# Shaping an antibody against a bacterial ribonuclease H-like protein

The target is a 14.7 kDa ribonuclease H-like protein from bacteria.

Target sequence: MTLTIHIDGAARGNPGPAAFAAVFLQDGQLLLEEKQFVGKTTNNVAEYLALLHALRRAAQMGARRLHIFSDSELLVRQMTGVYQVRDPKLRQLYEQAQELVRQFEEVRLTHVPRKQNRQADKLCNQALDEAERLGLTDHHPS

Starting antibody Fv: VH: EVQLVESGGGLVQPGGSLRLSCAASGFKFSSYDRVWVRQAPGKGLEWVAFIEYIESPKYYADTMKGRFTISRDNSKNTLYLQMNSLRAEDTAVYYCTRQRLVTFNRSVWGQGTLVTVSS VL: DIQMTQSPSSLSASVGDRVTITCSASSSDFHVYWYQQKPGKSPKPWIYRNHDLYSGVPSRFSGSGSGTDFTLTISSLQPEDFATYYCQHPDDEPMTFGQGTKVEIK

Predicted starting complex, target first:
């Protein structure tokens, strides 16, 4: 089983209320869309949380080969071994992602412009809008 | 398993042209970035040209700009390097290589094809 | 453009010696990759992401370094280790190599 997955992570503020999304396709056909509010964090952490979720879900679906698309150049370059990961928090997430990648026969991670990642971006914003309406993003003036 | 085979090298006079080919087997050609690297006799490795697996972005070393064109034919699993206006300093073994997968970024190299530019 | 500078350009050592090759990069953001090349052969991937050995690479080889300074070390040189070693910056725009270090066995 081969999956194509579009991921996105976003924060409103850096750090700020954050969410991730993943869109799963097989042979161009939509299988699953997921989104989740994750509390307060940074854009880069949200992007890694999206990747971790996508890898875990793909494993549960029995996929063996993945093609993952992200509009985060940092995520892609770190995961493909171009950039070093020095930030301790990102390194923990990176190491978890690399361990999950080992469960697959092949994982490809490709950077795309945001306009080629619109559905995942839309789902992220929906998760953030829903969290705001439910009062989950309320950070009082201190 | 995964193989890359270069061809099209040979002897050519200065100002001449050659087209190098790199045939790929054992993987989906359209899913990988492709690079031409050369090595002059007794010298080190020098990057020549790069094409992303998405066809549009192509990149060239400054000394080859305007003279060399990288291209690919995914239906034939073949990468090309068109070399025009050849100079003596273009004499080298030309390698094609497959770069990058997330799963242990293993590069794969062909055996090379020799280009000799000499009068 | 990222500049990769290797040192030394060549060395001679005896079987059993510890050999160290250095590579300096002009930027601190990137991993370094190492290749072994024997005469008349294509380069072979040797070390990836600074310190990880590819399958089949003997454990006497190690890579280390961070920031801009990287090393390849052979803990006990063997006759089959005669080769030229290249460090590489893996950026696809442009990809660059060090000038190489030739290791000769006495």
């Amino acid at each position: 089983m081969t999956l194509t997955i579009h991921i996105d992570g976003a924060a409103r503020g850096n750090p700020g209320p954050a969410a991730f999304a993943a869109v799963f396709l097989q042979d161009g056909q939509l299988l699953l869309e997921e989104k989740q509010f994750v509390g307060k964090t940074t854009n880069n952490v949200a992007e890694y949380l999206a990747l971790l979720h996508a890898l875990r879900r793909a494993a549960q679906m029995g996929a063996r080969r993945l093609h993952i698309f992200s509009d985060s150049e940092l995520l892609v370059r770190q995961m493909t071994g171009v950039y070093q990961v020095r930030d301790p928090k990102l390194r923990q997430l990176y190491e978890q992602a690399q361990e999950l990648v080992r469960q697959f026969e092949e994982v490809r991670l490709t950077h795309v412009p945001r306009k080629q990642n619109r559905q995942a971006d839309k789902l992220c914003n929906q998760a953030l809008d829903e969290a705001e309406r439910l009062g989950l993003t309320d950070h009082h003036p201190s | 398993e995964v193989q890359l085979v270069e061809s099209g090298g040979g002897l050519v006079q200065p100002g001449g042209s050659l087209r190098l080919s790199c045939a790929a087997s054992g993987f989906k050609f359209s899913s990988y970035d492709r690079v031409w690297v050369r090595q002059a006799p007794g010298k080190g490795l020098e990057w020549v040209a790069f094409i992303e697996y998405i066809e549009s972005p192509k990149y060239y070393a400054d000394t080859m700009k305007g003279r060399f064109t990288i291209s690919r034919d995914n239906s034939k699993n073949t990468l090309y390097l068109q070399m025009n206006s050849l100079r003596a300093e273009d004499t080298a073994v030309y390698y094609c290589t497959r770069q990058r997968l997330v799963t242990f970024n293993r590069s794969v190299w062909g055996q090379g094809t020799l280009v000799t530019v000499s009068s | 453009d990222i500049q990769m500078t290797q040192s030394p350009s060549s060395l001679s050592a005896s079987v059993g010696d510890r050999v160290t090759i250095t590579c300096s990069a002009s930027s601190s953001d990137f991993h370094v990759y190492w290749y072994q090349q024997k005469p008349g052969k294509s380069p072979k991937p040797w070390i990836y992401r600074n310190h990880d050995l590819y399958s089949g690479v003997p454990s006497r080889f190690s890579g280390s370094g961070s920031g801009t300074d990287f090393t390849l070390t052979i803990s006990s040189l063997q006759p089959e280790d005669f080769a030229t070693y290249y460090c590489q910056h893996p950026d696809d725009e442009p990809m660059t190599f060090g000038q190489g270090t030739k290791v000769e066995i006495k």

The structures and binding changes described here come from a computational model, and none has been observed experimentally.

## The loop around target V82 and nearby arginines

Step 1 combines H:F104P and L:F30A, and the predicted effect is negative. (H: and L: mark the antibody's heavy and light chains, each numbered sequentially; target residues have no prefix.) In the starting design, L:F30 rests against target V82 and Y83 and hydrogen-bonds to Q84 through its backbone, while H:F104 has no lasting contact.

The variant cannot be placed reliably on the target, so its contacts are unknown. Alanine removes an aromatic surface and proline restricts the backbone of CDR-H3, the third heavy-chain binding loop. Either could be responsible, and neither is kept.

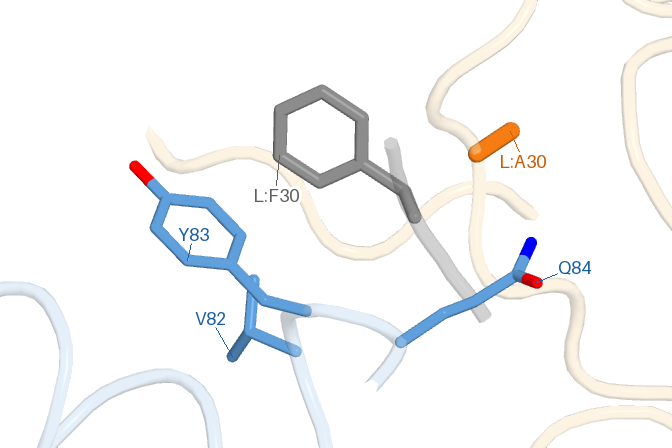
L:F30A beside target V82, Y83 and Q84, with the variant overlaid on the earlier pose, the old side chain in gray, the new one in orange and target residues in blue. The close-ups each come from a single predicted structure, whose polar contacts are dashed; only those that persist from model to model count as bonds in the text.

Step 2 tries H:R100N with L:D29V, a pair expected to reduce affinity. H:R100 sits near target R77, so removing its positive charge might relieve some repulsion. However, L:D29 forms a salt bridge with target R86, along with a backbone-to-backbone hydrogen bond to Q84, and valine cannot supply that charge. Losing the bridge is a plausible cost, but this variant also has no dependable pose, and the two effects cannot be separated. The starting design stays.

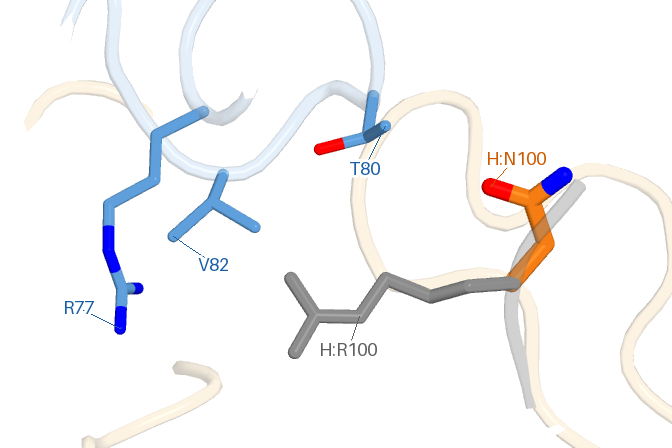
H:R100N with target R77, T80 and V82, the variant overlaid on the earlier pose.

## The target's strands and their flanking loops

In step 3, H:Y53F is predicted to be tolerated, with binding about the same. This CDR-H2 tyrosine lies against target H67, R108 and T110 and hydrogen-bonds to T110. Phenylalanine keeps the packing and gives up the bond, while H:V102 picks up contact with target T80. The hydroxyl therefore seems to add little here, perhaps because water is an equally good partner for it. The mutation is not carried forward.

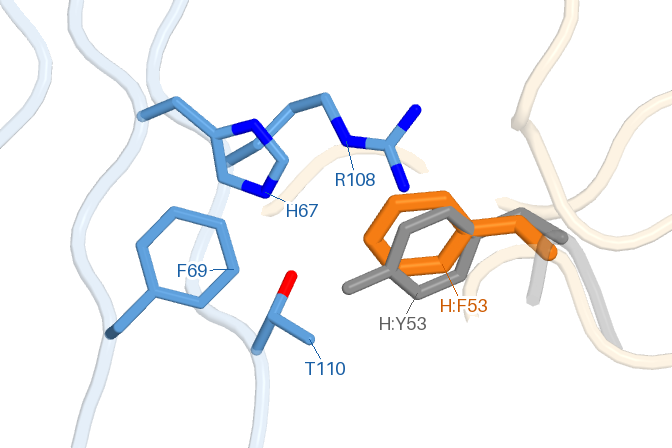
H:Y53F among target H67, F69, R108 and T110.

Step 4 makes H:T103Q in CDR-H3, and the variant is predicted to bind more tightly. Threonine touches target V101, E106 and V107. Glutamine still packs against V101 and E106, and now hydrogen-bonds to the backbone of target F104 and V107. Its longer side chain ends in an amide that can both donate and accept hydrogen bonds, which probably suits this stretch of accessible backbone.

Elsewhere, H:S31 gains a hydrogen bond to target H67, H:Y32 meets R108 and H:F104 meets T80. This becomes the best design so far.

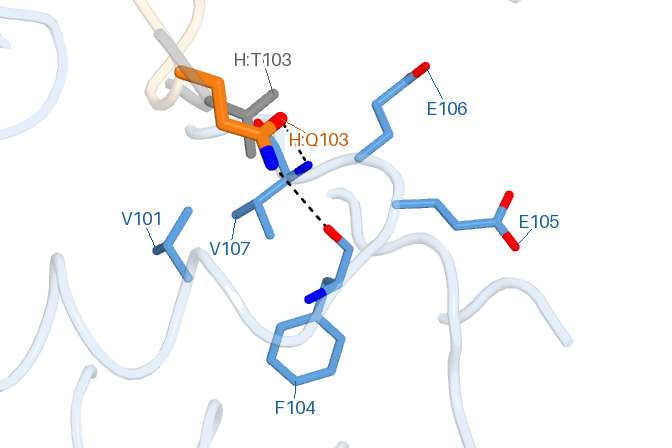
H:T103Q with target V101, F104, E105, E106 and V107.

Step 5 introduces L:Y33E, which is predicted to be severely damaging. The CDR-L1 tyrosine hydrogen-bonds to the backbone of target G81, whereas the glutamate variant yields no trustworthy binding arrangement. Glutamate is shorter and normally cannot donate a hydrogen bond, so it may leave a backbone carbonyl unpaired while placing a negative charge nearby. The tyrosine is retained.

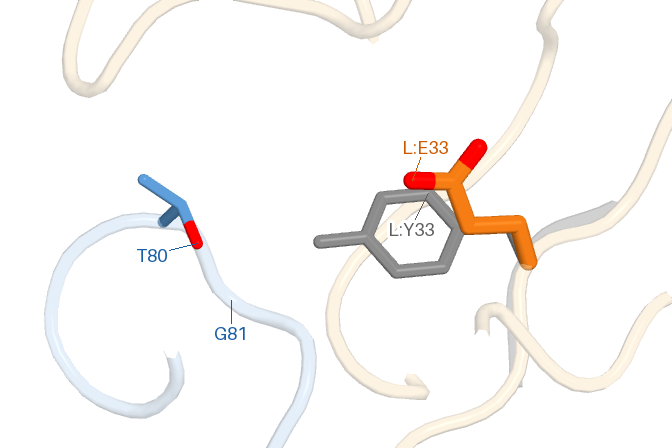
L:Y33E next to target T80 and G81.

## Around target E106 and R108

Step 6 pairs H:K28I with H:N105W, and the predicted effect is positive. In CDR-H1, H:K28 only grazes target R108, while isoleucine settles against R65 and E106 and bonds to E106 through its backbone. In CDR-H3, H:N105 has no stable partner, but tryptophan lies against target R102. H:D33 also gains a salt bridge to target R108, and H:V102 packs against that same arginine.

Both changes make chemical sense: one removes a positive charge near target arginines, and the other offers an arginine a broad aromatic face. Their separate contributions are unknown, and both enter the best design so far.

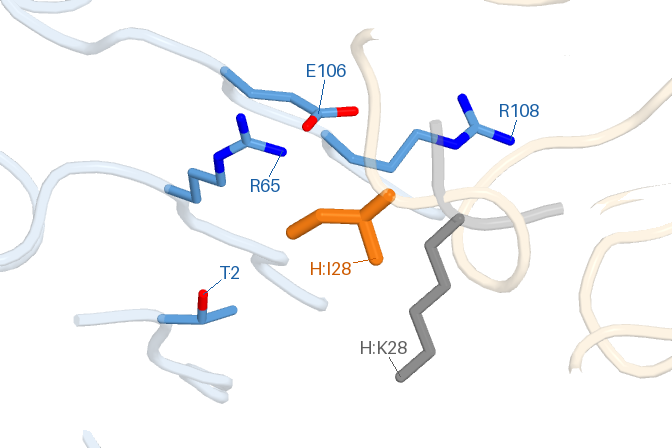
H:K28I with target T2, R65, E106 and R108.

Step 7 tests H:R100S, which is expected to reduce affinity sharply. At this stage H:R100 makes a backbone hydrogen bond to target R108, and serine holds no consistent contact. H:S31 also loses its backbone bond to R108, and both L:Y33 and L:R49 lose their packing against target G81.

Serine has the same backbone atoms as arginine, so the larger side chain may be helping to hold CDR-H3 and its neighbors in position. The arginine stays.

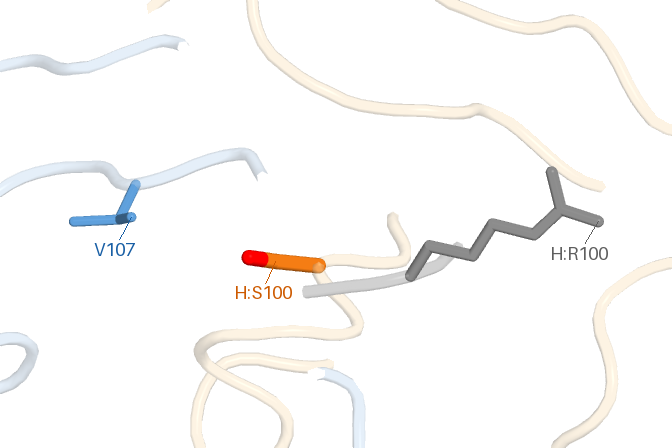
H:R100S near target V107, with the old binder overlaid on the new pose.

Step 8 brings H:I28T and H:L101F, together predicted to be advantageous. Threonine keeps the backbone bond to target E106 and adds a side-chain hydrogen bond to it, a natural pairing of hydroxyl and carboxylate. Its packing shifts from target R65 and E106 to R108. H:L101 only brushes target M79 and T80, and phenylalanine likewise just brushes T80.

Around them, H:R100 gains contact with target V82 and H:W105 with V101, while H:S31 trades its backbone bond to R108 for a side-chain one. The H:D33 salt bridge and a contact between H:Y53 and target F69 disappear. With so much rearranged, neither mutation can take sole credit. Both are carried forward.

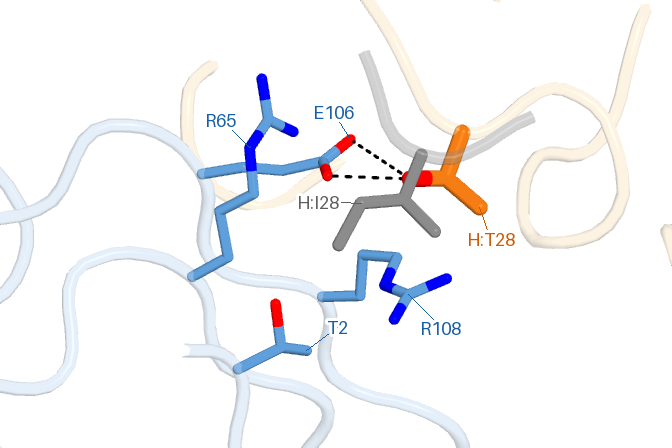
H:I28T with target T2, R65, E106 and R108.

Step 9 combines H:Y32R with L:Y48F, and the variant is predicted to bind far more weakly. H:Y32 packs against target E106 and R108 and hydrogen-bonds to E106, while the framework residue L:Y48 hydrogen-bonds to target R102. Neither replacement maintains a contact. H:T28 also loses its bonds to E106, although H:Y53 and H:I54 gain packing against target F69.

Arginine might seem a good match for E106, but it could be repelled by nearby R108. Phenylalanine, meanwhile, lacks the hydroxyl needed to bond with R102. Either could matter, and both mutations are dropped.

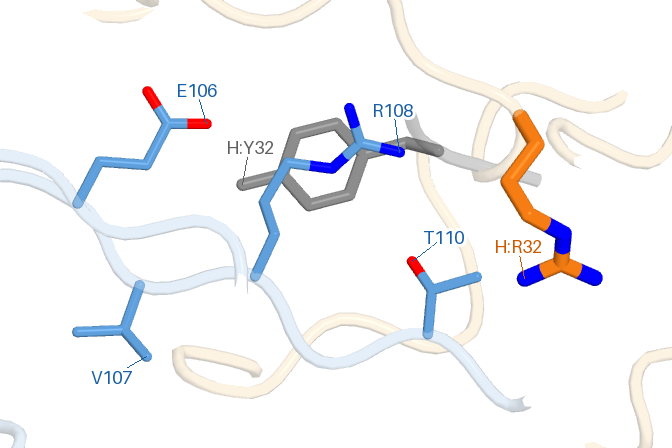
H:Y32R with target E106, V107, R108 and T110.

## Positions set back from the contact surface

Step 10 makes L:P94S in CDR-L3, which is expected to enhance affinity. Neither proline nor serine stays in touch with the target, so direct contacts do not explain the result. Elsewhere, salt bridges appear from H:E52 to target R77 and from H:R98 to E106, and L:D92 hydrogen-bonds to Y83. In exchange, H:S31 lets go of R108 and H:Y32 loses its bond to E106.

Removing proline's constraint may let the loops settle differently. This variant is now the best design so far.

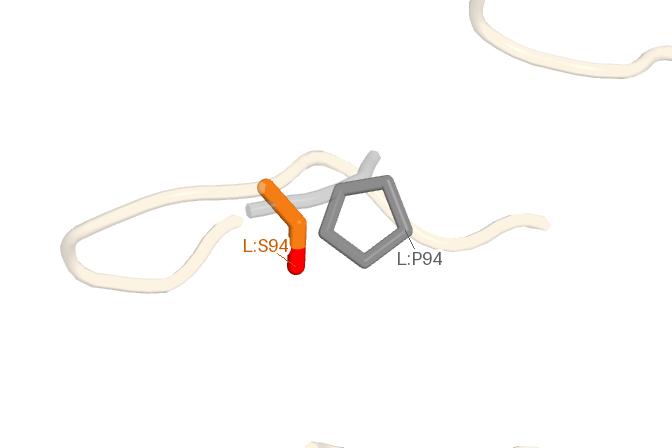
L:P94S, with no target residue close enough to draw.

Step 11 makes H:P57K in CDR-H2, and the predicted effect is strongly negative. Again, neither the old nor the new residue engages the target. H:I54 gains contact with target T110, but the bridge from H:R98 to E106 is lost, and L:D92 ends up near the similarly charged target E73. This proline may support a useful loop shape, though the evidence is indirect. It stays in place.

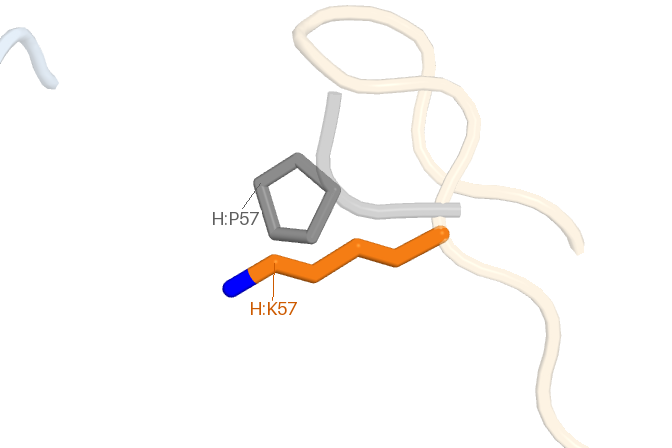
H:P57K, with no target residue close enough to draw.

## The surface from target T80 to R86

Step 12 puts H:Y53F together with L:F30A, a combination predicted to be highly damaging. The ring at heavy position 53 moves from target T110 and V112 to R108. L:A30 keeps the backbone bond to target Q84 but loses the packing against V82 and Y83. The salt bridges from H:E52 and H:R98 also vanish.

H:Y53F alone is about neutral in step 3, so suspicion falls on the missing light-chain ring. That comparison involves an earlier design, however, and L:F30A is never tested alone. Neither mutation is kept.

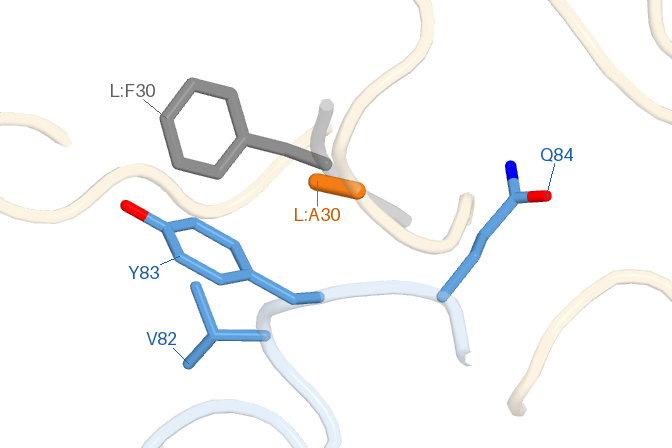
L:F30A beside target V82, Y83 and Q84.

Step 13 pairs L:Y48F with L:P90R and is expected to reduce affinity greatly. By now L:Y48 makes only glancing contact with target R102, which phenylalanine loses. L:P90 sits against target V82, whereas arginine hardly touches it. A long, charged side chain is probably a poor fit for that small hydrophobic contact, although its effect is not isolated.

The H:E52 and H:R98 bridges break here too, and L:R49 comes close to the positive charge of target R102. The best design so far is unchanged.

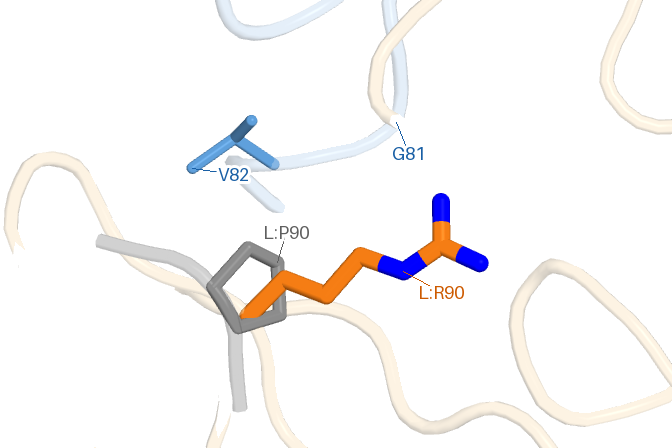
L:P90R next to target G81 and V82.

With H:F101Y and L:S28Y, the step 14 variant is predicted to bind much more weakly. Heavy position 101 remains at the fringe, skimming target T80. The clearer change is in CDR-L1, where L:S28 makes backbone hydrogen bonds to target Q84 and R86 and tyrosine makes none. Its bulk may push the backbone out of position, though the added hydroxyl on H:Y101 could also contribute.

H:Y32 regains contact with target E106, but the H:E52 and H:R98 bridges and the bond from L:D92 to target Y83 are lost. Both mutations are discarded.

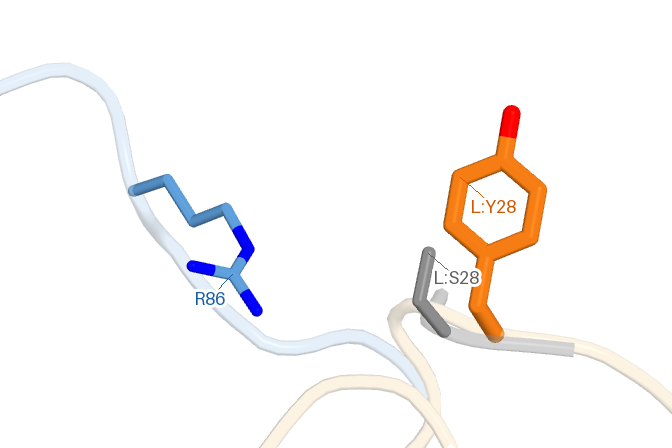
L:S28Y near target R86.

Step 15 tries H:F104P alone, and the predicted effect is large and negative. H:F104, which has no lasting contact in the starting design, now nestles against target T80, G81 and Q98. Proline loses all of this, and the bridge from H:R98 to target E106 goes too, despite added contacts from H:Q103. Both the missing ring and the constrained backbone are plausible causes. The phenylalanine is retained.

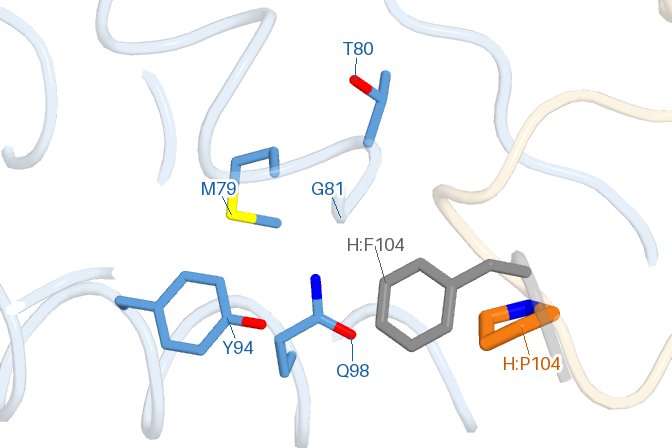
H:F104P with target M79, T80, G81, Y94 and Q98.

## The interface as a whole

The best design overall comes from step 10 and is predicted to bind far more tightly than the start, with a confidently modelled interface. It carries H:K28T, H:L101F, H:T103Q, H:N105W and L:P94S.

Final sequences: VH: EVQLVESGGGLVQPGGSLRLSCAASGFTFSSYDRVWVRQAPGKGLEWVAFIEYIESPKYYADTMKGRFTISRDNSKNTLYLQMNSLRAEDTAVYYCTRQRFVQFWRSVWGQGTLVTVSS VL: DIQMTQSPSSLSASVGDRVTITCSASSSDFHVYWYQQKPGKSPKPWIYRNHDLYSGVPSRFSGSGSGTDFTLTISSLQPEDFATYYCQHPDDESMTFGQGTKVEIK

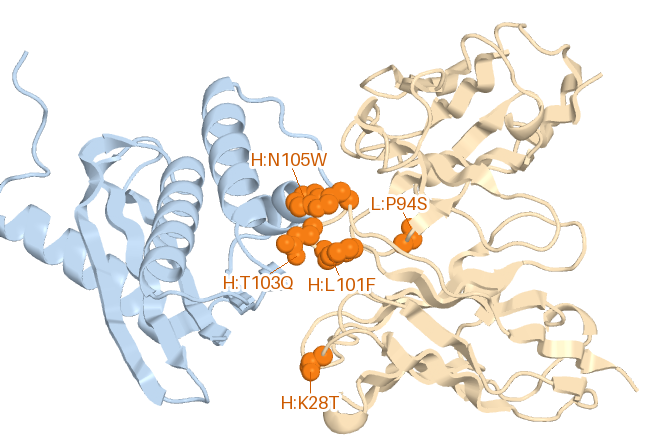
The whole final complex, with the target in pale blue, the binder in pale orange and side chains that differ from the start as orange spheres.

The predictions favor a CDR-H3 that combines packing with bonds to the target's backbone. That means a compact hydrophobic H:V102 against target V101, V107 and L109, an amide at H:Q103, and aromatic rings at H:F104 and H:W105. Nearby, the rings of H:Y32 and H:Y53 cover the target from R108 to V112.

On the light chain, they favor a close fit along target G81 to R86: small L:S28, acidic L:D29, aromatic L:F30, hydrogen-bonding L:H31 and L:Y33, and compact L:P90. Complementary charges complete the modelled interface, with H:E52 and L:D92 facing target R77, and H:R98 facing E106.

The predictions argue against shrinking H:R100 to serine, despite its proximity to target R77, and against glutamate at light position 33, lysine at heavy position 57 or proline at heavy position 104. Less directly, paired mutations warn against stripping the ring from L:F30, removing the charge of L:D29, enlarging L:S28, or replacing H:Y32 or L:P90 with arginine.